# Side-chain changes in a minibinder against a BON domain-containing protein

The target is a BON domain-containing protein from Hyphomicrobiales.

Target sequence: MVIRFSGSDDASFGRQDHGHEAVGAAVSNALSAAYDIDASAITVSVVGSYVVLSGFVRSPVERQRAEDVAGEIVGENYVRSRLLYPRIS

Starting minibinder: SLENLSEEEKKEVYKAYIKEGIREYKNLQKEIKELEAGGGSEENREKIAEKKVIQTNIIKIIDKLRKRYLPDWNIEEDEEIKAILN

Modelled complex:
């Protein structure tokens, strides 16, 4: 089920602080539960209408997985990702 | 993957994370300065606020990784870190 932030009649919940906290927690919990993601260095923030993913993943594949997991919860258009991974030198 | 790395190899991975984080922090600072020079539109203010949240998150994560995995690492004397900040 996709959790909506705002825009519709019932989206008045989007102005409530507990609505933003619940969405952020849901995304964070889903990332932590994913067996193929090490979420220990990922921070989930809610900024305006978007869920922002910050921090570090181990690879570009893991970044894509984290974006997909978040998108399943909030919709892919409401995910902004600034996840980083180290380049091998 | 990390499962098969020695403790020293794991520490080098965490240092690499931190170096990428510092590079991104500096890049975000440049983006913020460009937006500030572009004027005070509401769209620019929103973009700046988002980038500052990301900067704050990067610092928190770097601090967590340093304390947890690299307690003996002197980041201020690391030559690659100095080069990134220069």
């Amino acid at each position: 089920m996709v959790i909506r932030f705002s825009g519709s009649d019932d989206a008045s919940f989007g102005r409530q602080d507990h609505g933003h906290e619940a969405v952020g927690a849901a995304v964070s919990n889903a990332l932590s539960a994913a067996y193929d993601i090490d979420a220990s260095a990922i921070t989930v923030s809610v900024v305006g209408s978007y869920v922002v993913l910050s921090g570090f993943v181990r690879s570009p594949v893991e970044r894509q997985r984290a974006e997909d997991v978040a998108g399943e919860i909030v919709g892919e258009n409401y995910v902004r990702s600034r996840l980083l991974y180290p380049r091998i030198s | 993957s990390l499962e098969n790395l020695s403790e020293e190899e794991k520490k080098e991975v965490y240092k690499a994370y931190i170096k990428e984080g510092i590079r991104e922090y500096k890049n975000l600072q440049k983006e913020i300065k460009e937006l500030e020079a572009g004027g005070g539109s509401e769209e620019n203010r929103e973009k700046i606020a988002e980038k500052k949240v990301i900067q704050t998150n990067i610092i928190k994560i770097i601090d967590k990784l340093r304390k947890r995995y690299l307690p003996d690492w002197n980041i201020e004397e690391d030559e690659e870190i100095k080069a990134i900040l220069n």

All structures are computed, and whether a change strengthens, weakens or maintains binding is a prediction, not a measurement.

Step 1. The template, meaning the best design so far, is at first the starting minibinder. K47E reverses the charge of its Lys47, a helix 2 residue with no steady target contact. The modelled interface is essentially unchanged, and the template stays. Glu47 makes no steady contact either, which probably explains why the charge matters little.

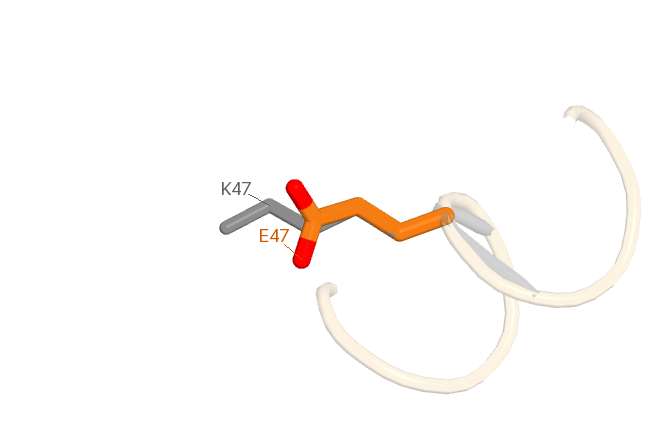
K47E, with the old binder laid onto the new pose and no target residue near enough to draw; in the close-ups, the old side chain is gray, the new one orange and target residues blue. Here and below, any dashes link polar atoms that lie close in one sampled model; the discussion ignores those that don't recur across predictions.

Step 2. E24Q alters the binder's Glu24, in helix 1, which forms a salt bridge with target Arg82 and rests against target Leu84. The modelled interface deteriorates, and the change is dropped. No reliable pose emerges. Glutamine has nearly the shape of glutamate but no charge, so the attraction to Arg82 is probably what is missed.

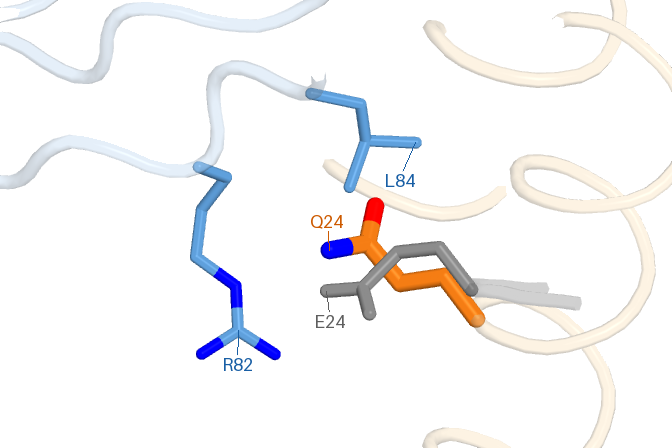
E24Q beside target Arg82 and Leu84.

Step 3. A16Y/N57Q enlarges a residue in each of these helices. Binder Ala16 grazes target Pro86, while binder Asn57 lies against target Thr43 and Ser54 and hydrogen-bonds to target Ser45 and Ser54. Together the changes make the modelled interface deteriorate, and neither is kept. The binder cannot be placed with confidence. A longer amide could overshoot the serines, or the tyrosine could crowd the proline; this step cannot separate the two.

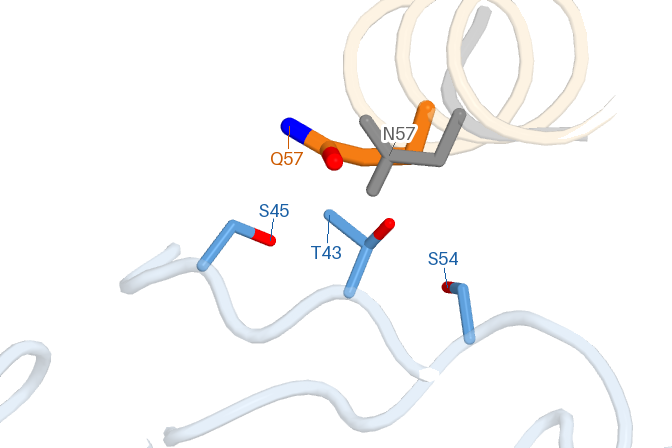
N57Q with target Thr43, Ser45 and Ser54.

Step 4. E20Y/I61R replaces binder Glu20, which leans on target Pro86 from helix 1, and binder Ile61, which meets target Ala41 and Phe56 from helix 2. The modelled interface deteriorates sharply, so the template stands. There is no dependable pose to inspect. Arginine would bring a long, charged side chain to a nonpolar patch, a plausible cost, but the tyrosine may also be responsible.

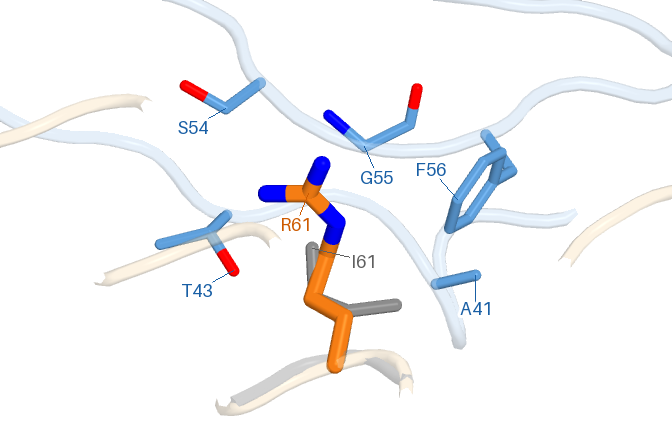
I61R laid onto the earlier design's pose, near target Ala41 and Phe56.

Step 5. E24R puts a positive residue in place of binder Glu24, the salt-bridge partner of target Arg82 and neighbour of target Leu84. A severe deterioration of the modelled interface follows, and the change is discarded. Although the pose is uncertain, the pattern with step 2 suggests an electrostatic cause: removing the negative charge hurts, and facing Arg82 with another arginine hurts more.

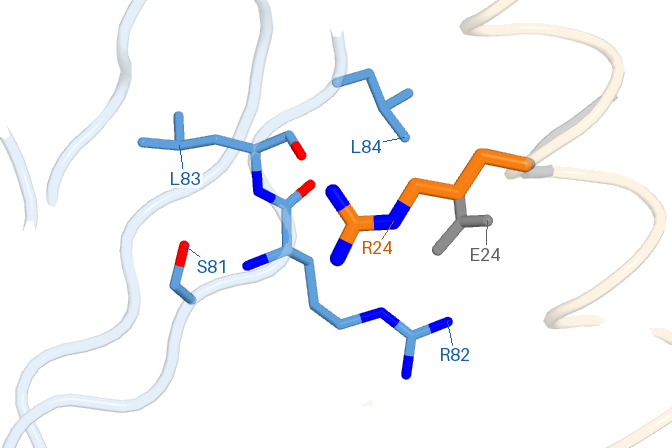
E24R laid onto the earlier design's pose, near target Arg82 and Leu84.

Step 6. L2H/I61V changes binder Leu2, a loop residue without a steady target contact, and shortens binder Ile61, which touches target Ala41 and Phe56. The modelled interface holds level, and the template is retained. His2 just brushes target Arg58. Val61 keeps both of the isoleucine's partners, although binder Asn57 no longer packs against target Ser54. The smaller nonpolar side chain appears adequate in this pairing.

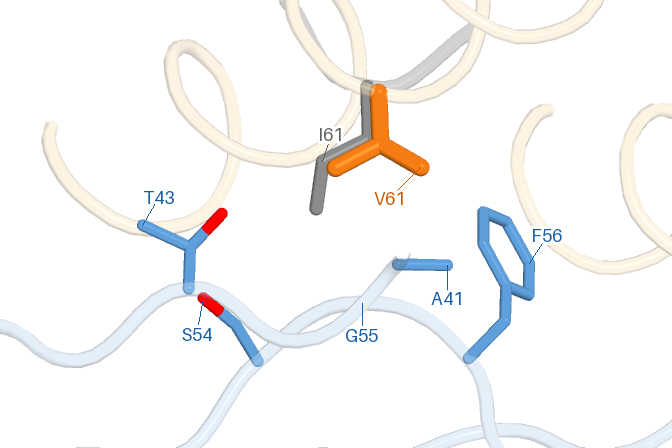
I61V with target Ala41, Ser54 and Phe56.

Step 7. E50G removes the side chain of binder Glu50, in helix 2, which lies on target Val47 and forms a salt bridge with target Arg80. This makes no real difference to the modelled interface and is not adopted. Gly50 only skims target Val47 and Val52, while binder Glu24 gains packing with target Arg82, and binder Ile54 with target Ser54. The salt bridge seems dispensable, perhaps because holding a charge beside nonpolar residues offsets its benefit.

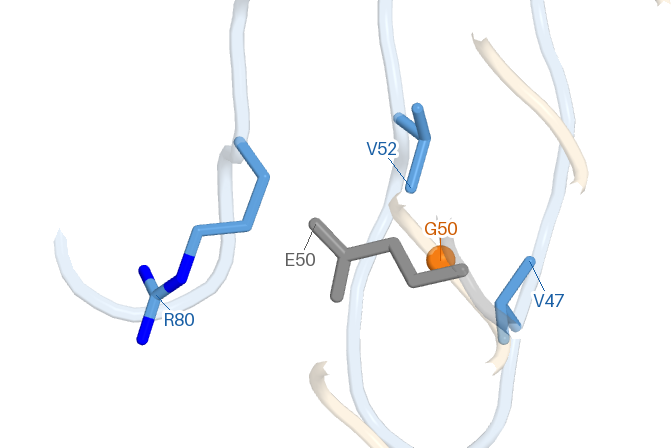
E50G with target Val47, Val52 and Arg80.

Step 8. A16N/I62Q introduces amides at binder Ala16 and, in helix 2, Ile62, which lightly touch target Pro86 and Phe56 respectively. The modelled interface deteriorates, and both changes are set aside. No trustworthy pose results. Polar groups may be unwelcome beside these nonpolar rings, or the binder's own fold may suffer. Both variants at position 16 have fared poorly, but each came with a second change.

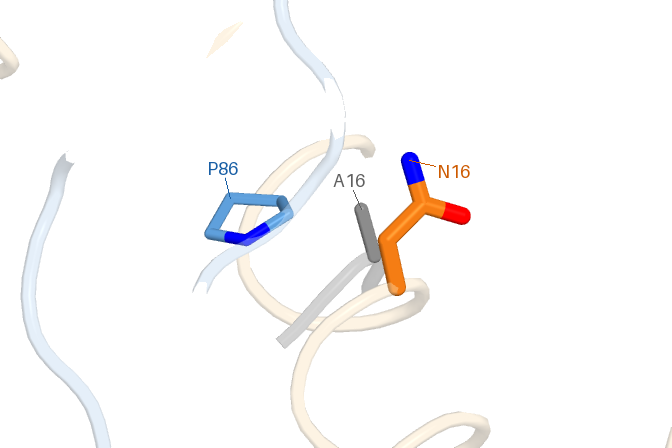
A16N beside target Pro86.

Step 9. L28H exchanges binder Leu28, a helix 1 residue in glancing contact with target Arg82, for histidine. The result is a deterioration of the modelled interface, with no settled pose, and leucine stays. So light a contact does not readily explain the loss. A rigid, polar ring might disturb the packing of the helices or the surroundings of Arg82.

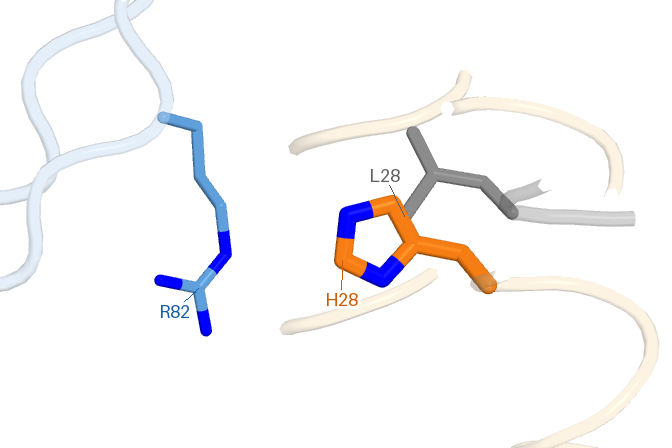
L28H beside target Arg82.

Step 10. Y17L replaces the ring of binder Tyr17, which reaches from helix 1 to target Phe56 and Pro86. The modelled interface neither improves nor deteriorates, and tyrosine remains. Leu17 keeps both contacts and adds target Tyr85, while binder Asn57 loses its packing on target Ser54. An aliphatic side chain can apparently cover this surface about as well as tyrosine.

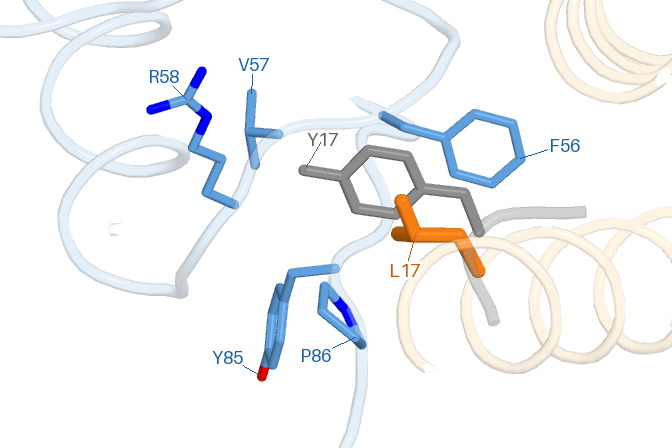
Y17L with target Phe56, Tyr85 and Pro86.

Step 11. I61V, now alone, trims a methyl group from the binder residue facing target Ala41 and Phe56. The modelled interface is about as good as before, so the template stays. Val61 retains only Phe56, and binder Asn57 again loses its packing on target Ser54. Neither lost contact seems to count for much.

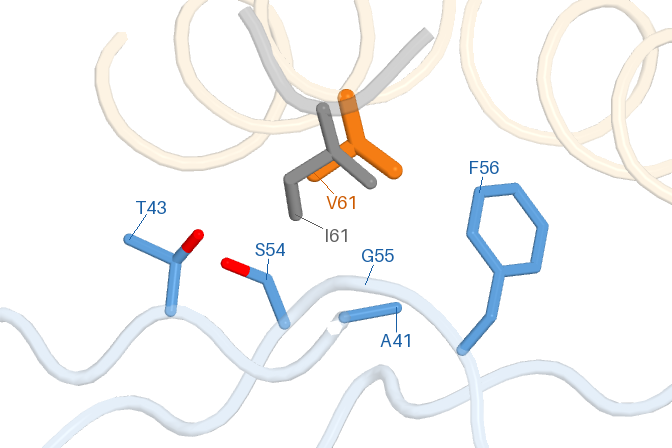
I61V with target Ala41, Thr43 and Phe56.

Step 12. S1Q/E50H changes binder Ser1, which has no steady target contact, along with binder Glu50, the partner of target Val47 and Arg80. The modelled interface deteriorates, and the pair is abandoned. The pose is unresolved. Histidine is the likelier cause, given its location, though it is not tested alone. Since glycine is tolerated here, a poorly fitting polar ring is a better explanation than the missing salt bridge.

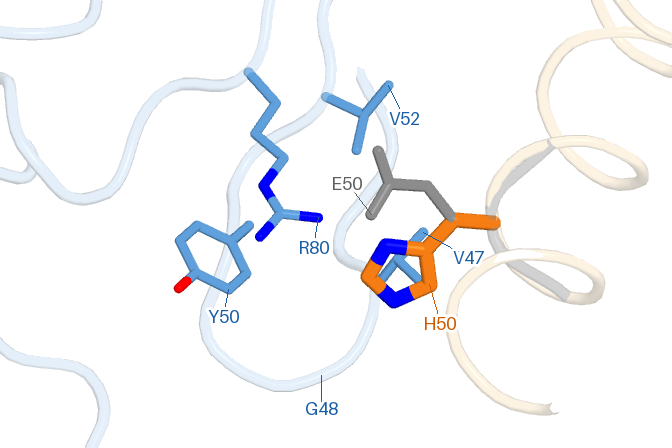
S1Q/E50H at position 50, laid onto the earlier design's pose near target Val47, Val52 and Arg80.

Step 13. E50I gives the same binder position a branched hydrocarbon, in place of the glutamate that touches target Val47 and pairs with target Arg80. The modelled interface improves greatly, and this variant becomes the template. Ile50 nestles against target Val47, Tyr50, Val52 and Arg80. Binder Glu20 also gains contact with target Arg87, and binder Glu46 with target Tyr50. Isoleucine probably succeeds by burying a largely nonpolar patch of the target's strands, which glutamate suits poorly and glycine leaves uncovered.

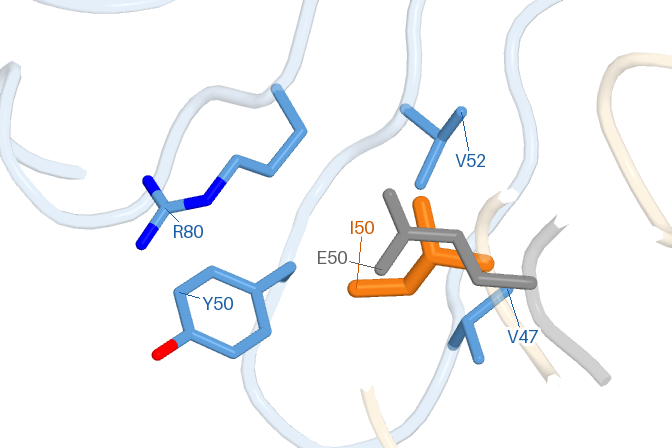
E50I with target Val47, Tyr50, Val52 and Arg80.

Step 14. I61T places a hydroxyl-bearing residue at binder Ile61, which in the new template packs only against target Phe56. The modelled interface is preserved, and the change is not taken up. Thr61 still meets Phe56. Binder Ile54 gains packing on target Ser54 as binder Asn57 loses it, and binder Ile62 settles against Phe56. Threonine's valine-like shape probably suffices despite its polarity.

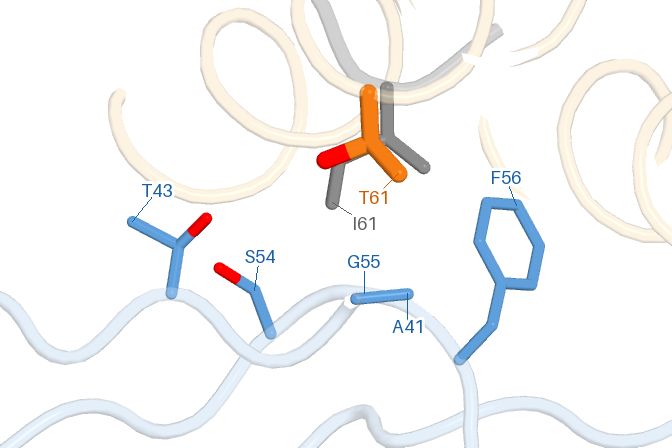
I61T with target Ser54 and Phe56.

Step 15. Y17L is made on the Ile50 template, where binder Tyr17 touches target Phe56 and Pro86 and hydrogen-bonds to the backbone of target Val57. Once more the modelled interface stays level, and the template is unchanged. Leu17 contacts target Phe56, Tyr85 and Pro86 but cannot form the hydrogen bond. Binder Val13 gains Pro86 and binder Ile62 gains Phe56, while binder Glu20 loses target Arg87. The added nonpolar packing may balance the losses.

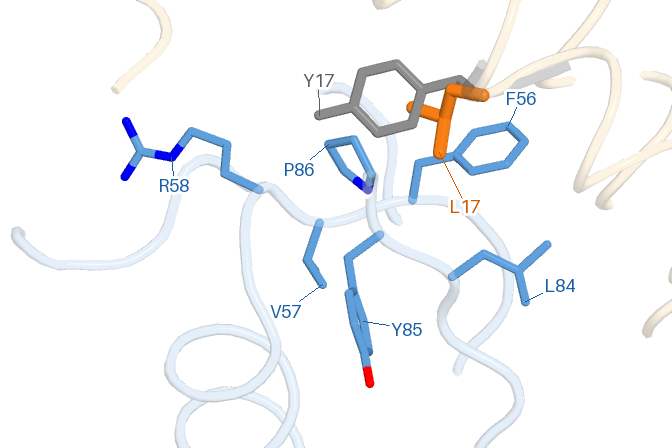
Y17L with target Phe56, Val57, Tyr85 and Pro86.

Step 16. Y17W enlarges the ring of binder Tyr17, with its contacts to target Phe56 and Pro86 and its hydrogen bond to the target Val57 backbone. The modelled interface improves, and Trp17 joins Ile50 in the template. Tryptophan keeps these interactions and extends its packing to target Ala41, Val57 and Arg58, while binder Ile62 closes on Phe56. The likely advantage is that an indole covers more surface than tyrosine or leucine and can still donate a hydrogen bond.

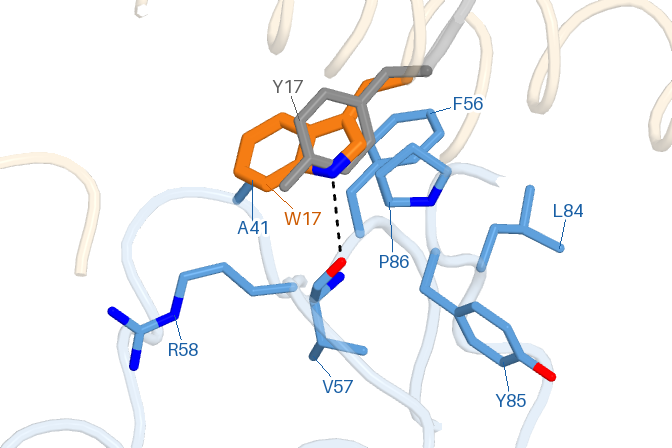
Y17W with target Ala41, Phe56, Val57, Arg58 and Pro86.

Step 17. I50T substitutes threonine for binder Ile50, which sits against target Val47, Tyr50, Val52 and Arg80. The modelled interface deteriorates markedly, and isoleucine is kept. Thr50 reaches only Val52. Branching alone is apparently not enough: a shorter, more polar side chain gives up most of the nonpolar coverage. The same substitution is tolerated at binder position 61, so the two sites differ in their demands.

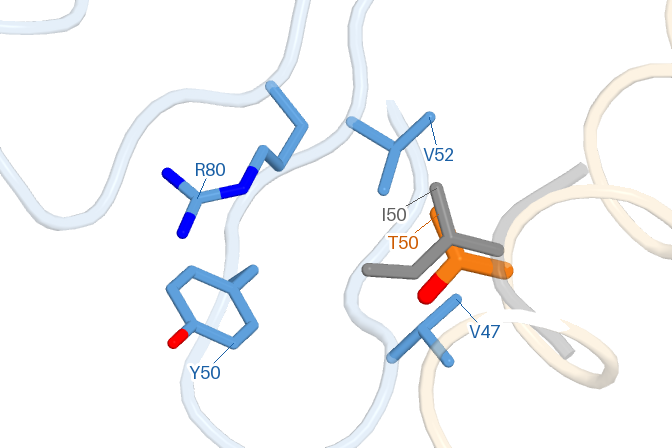
I50T with target Val47, Tyr50, Val52 and Arg80.

Step 18. I54V/K64R makes conservative changes in helix 2. Binder Ile54 touches target Val52 and Arg82, whereas binder Lys64 has no steady contact in this template. With the pair, the modelled interface improves, and both enter the template. Val54 keeps only Arg82, against which binder Leu28 now also packs. Arg64 hydrogen-bonds to the backbone of target Ser40, as Lys64 did in the starting design. Arginine may hold that bond more steadily, or valine may ease the fit around Arg82, but neither can be credited alone.

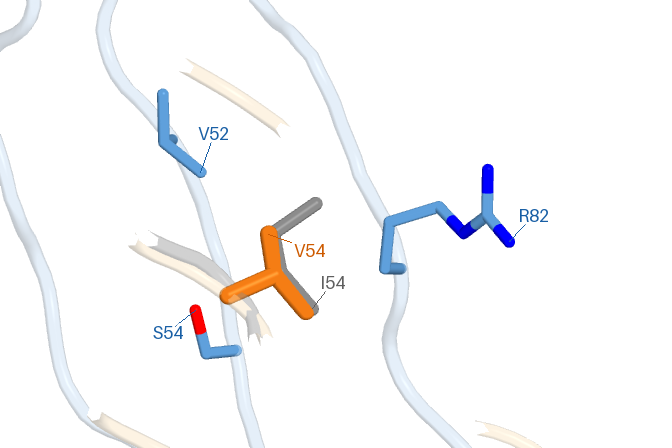
I54V with target Val52, Ser54 and Arg82.

Step 19. I61L moves the branch point of binder Ile61, which in this template contacts target Ala41 and Phe56. Little changes in the modelled interface, and the template stands. Leu61 keeps both partners, while binder Ile62 loses its contact with Phe56. As with valine and threonine, exact shape seems unimportant here.

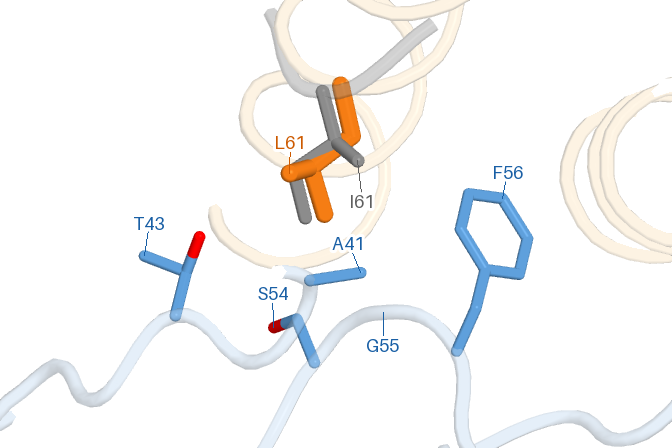
I61L with target Ala41 and Phe56.

The best design overall is the template from step 18, carrying Y17W/E50I/I54V/K64R. Its modelled interface is confidently placed and greatly improved over the start.

Final minibinder: SLENLSEEEKKEVYKAWIKEGIREYKNLQKEIKELEAGGGSEENREKIAIKKVVQTNIIKIIDRLRKRYLPDWNIEEDEEIKAILN

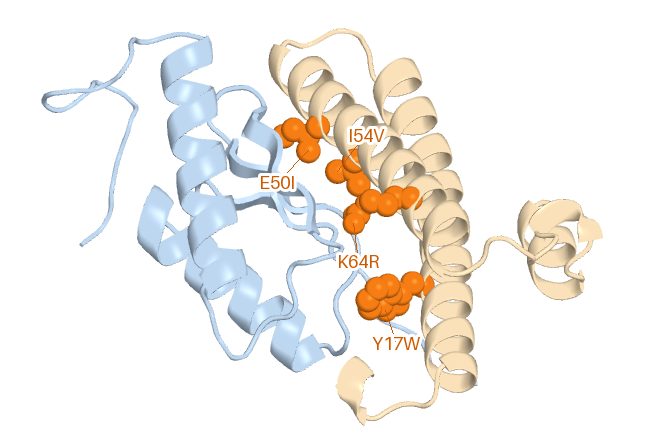
The final complex, with the target pale blue, the binder pale orange and the side chains that differ from the start as orange spheres.

The predictions favor a binder that covers two largely nonpolar patches and complements target Arg82. Binder position 50 does best with isoleucine, laid over target Val47, Tyr50 and Val52, even at the cost of a salt bridge to target Arg80. Binder position 17 does best with tryptophan, which spans target Ala41, Phe56 and Pro86 and hydrogen-bonds to the target Val57 backbone. Binder position 24 needs its negative charge facing Arg82, which binder Glu31 also engages.

Around these anchors, the predictions favor keeping binder Leu28 and taking Val54 and Arg64 as a pair. Binder Asn57 retains its hydrogen bonds to target Ser45 and Ser54, although its importance is never tested alone. Binder position 61, beside target Phe56, accepts isoleucine, leucine, valine or threonine.

The changes to avoid, on these predictions, are glutamine or arginine at binder position 24, threonine at 50 and histidine at 28. Histidine at 50, arginine at 61, tyrosine at 20, larger residues at 16 and glutamine at 57 or 62 are also suspect, but the evidence against them comes only from paired changes.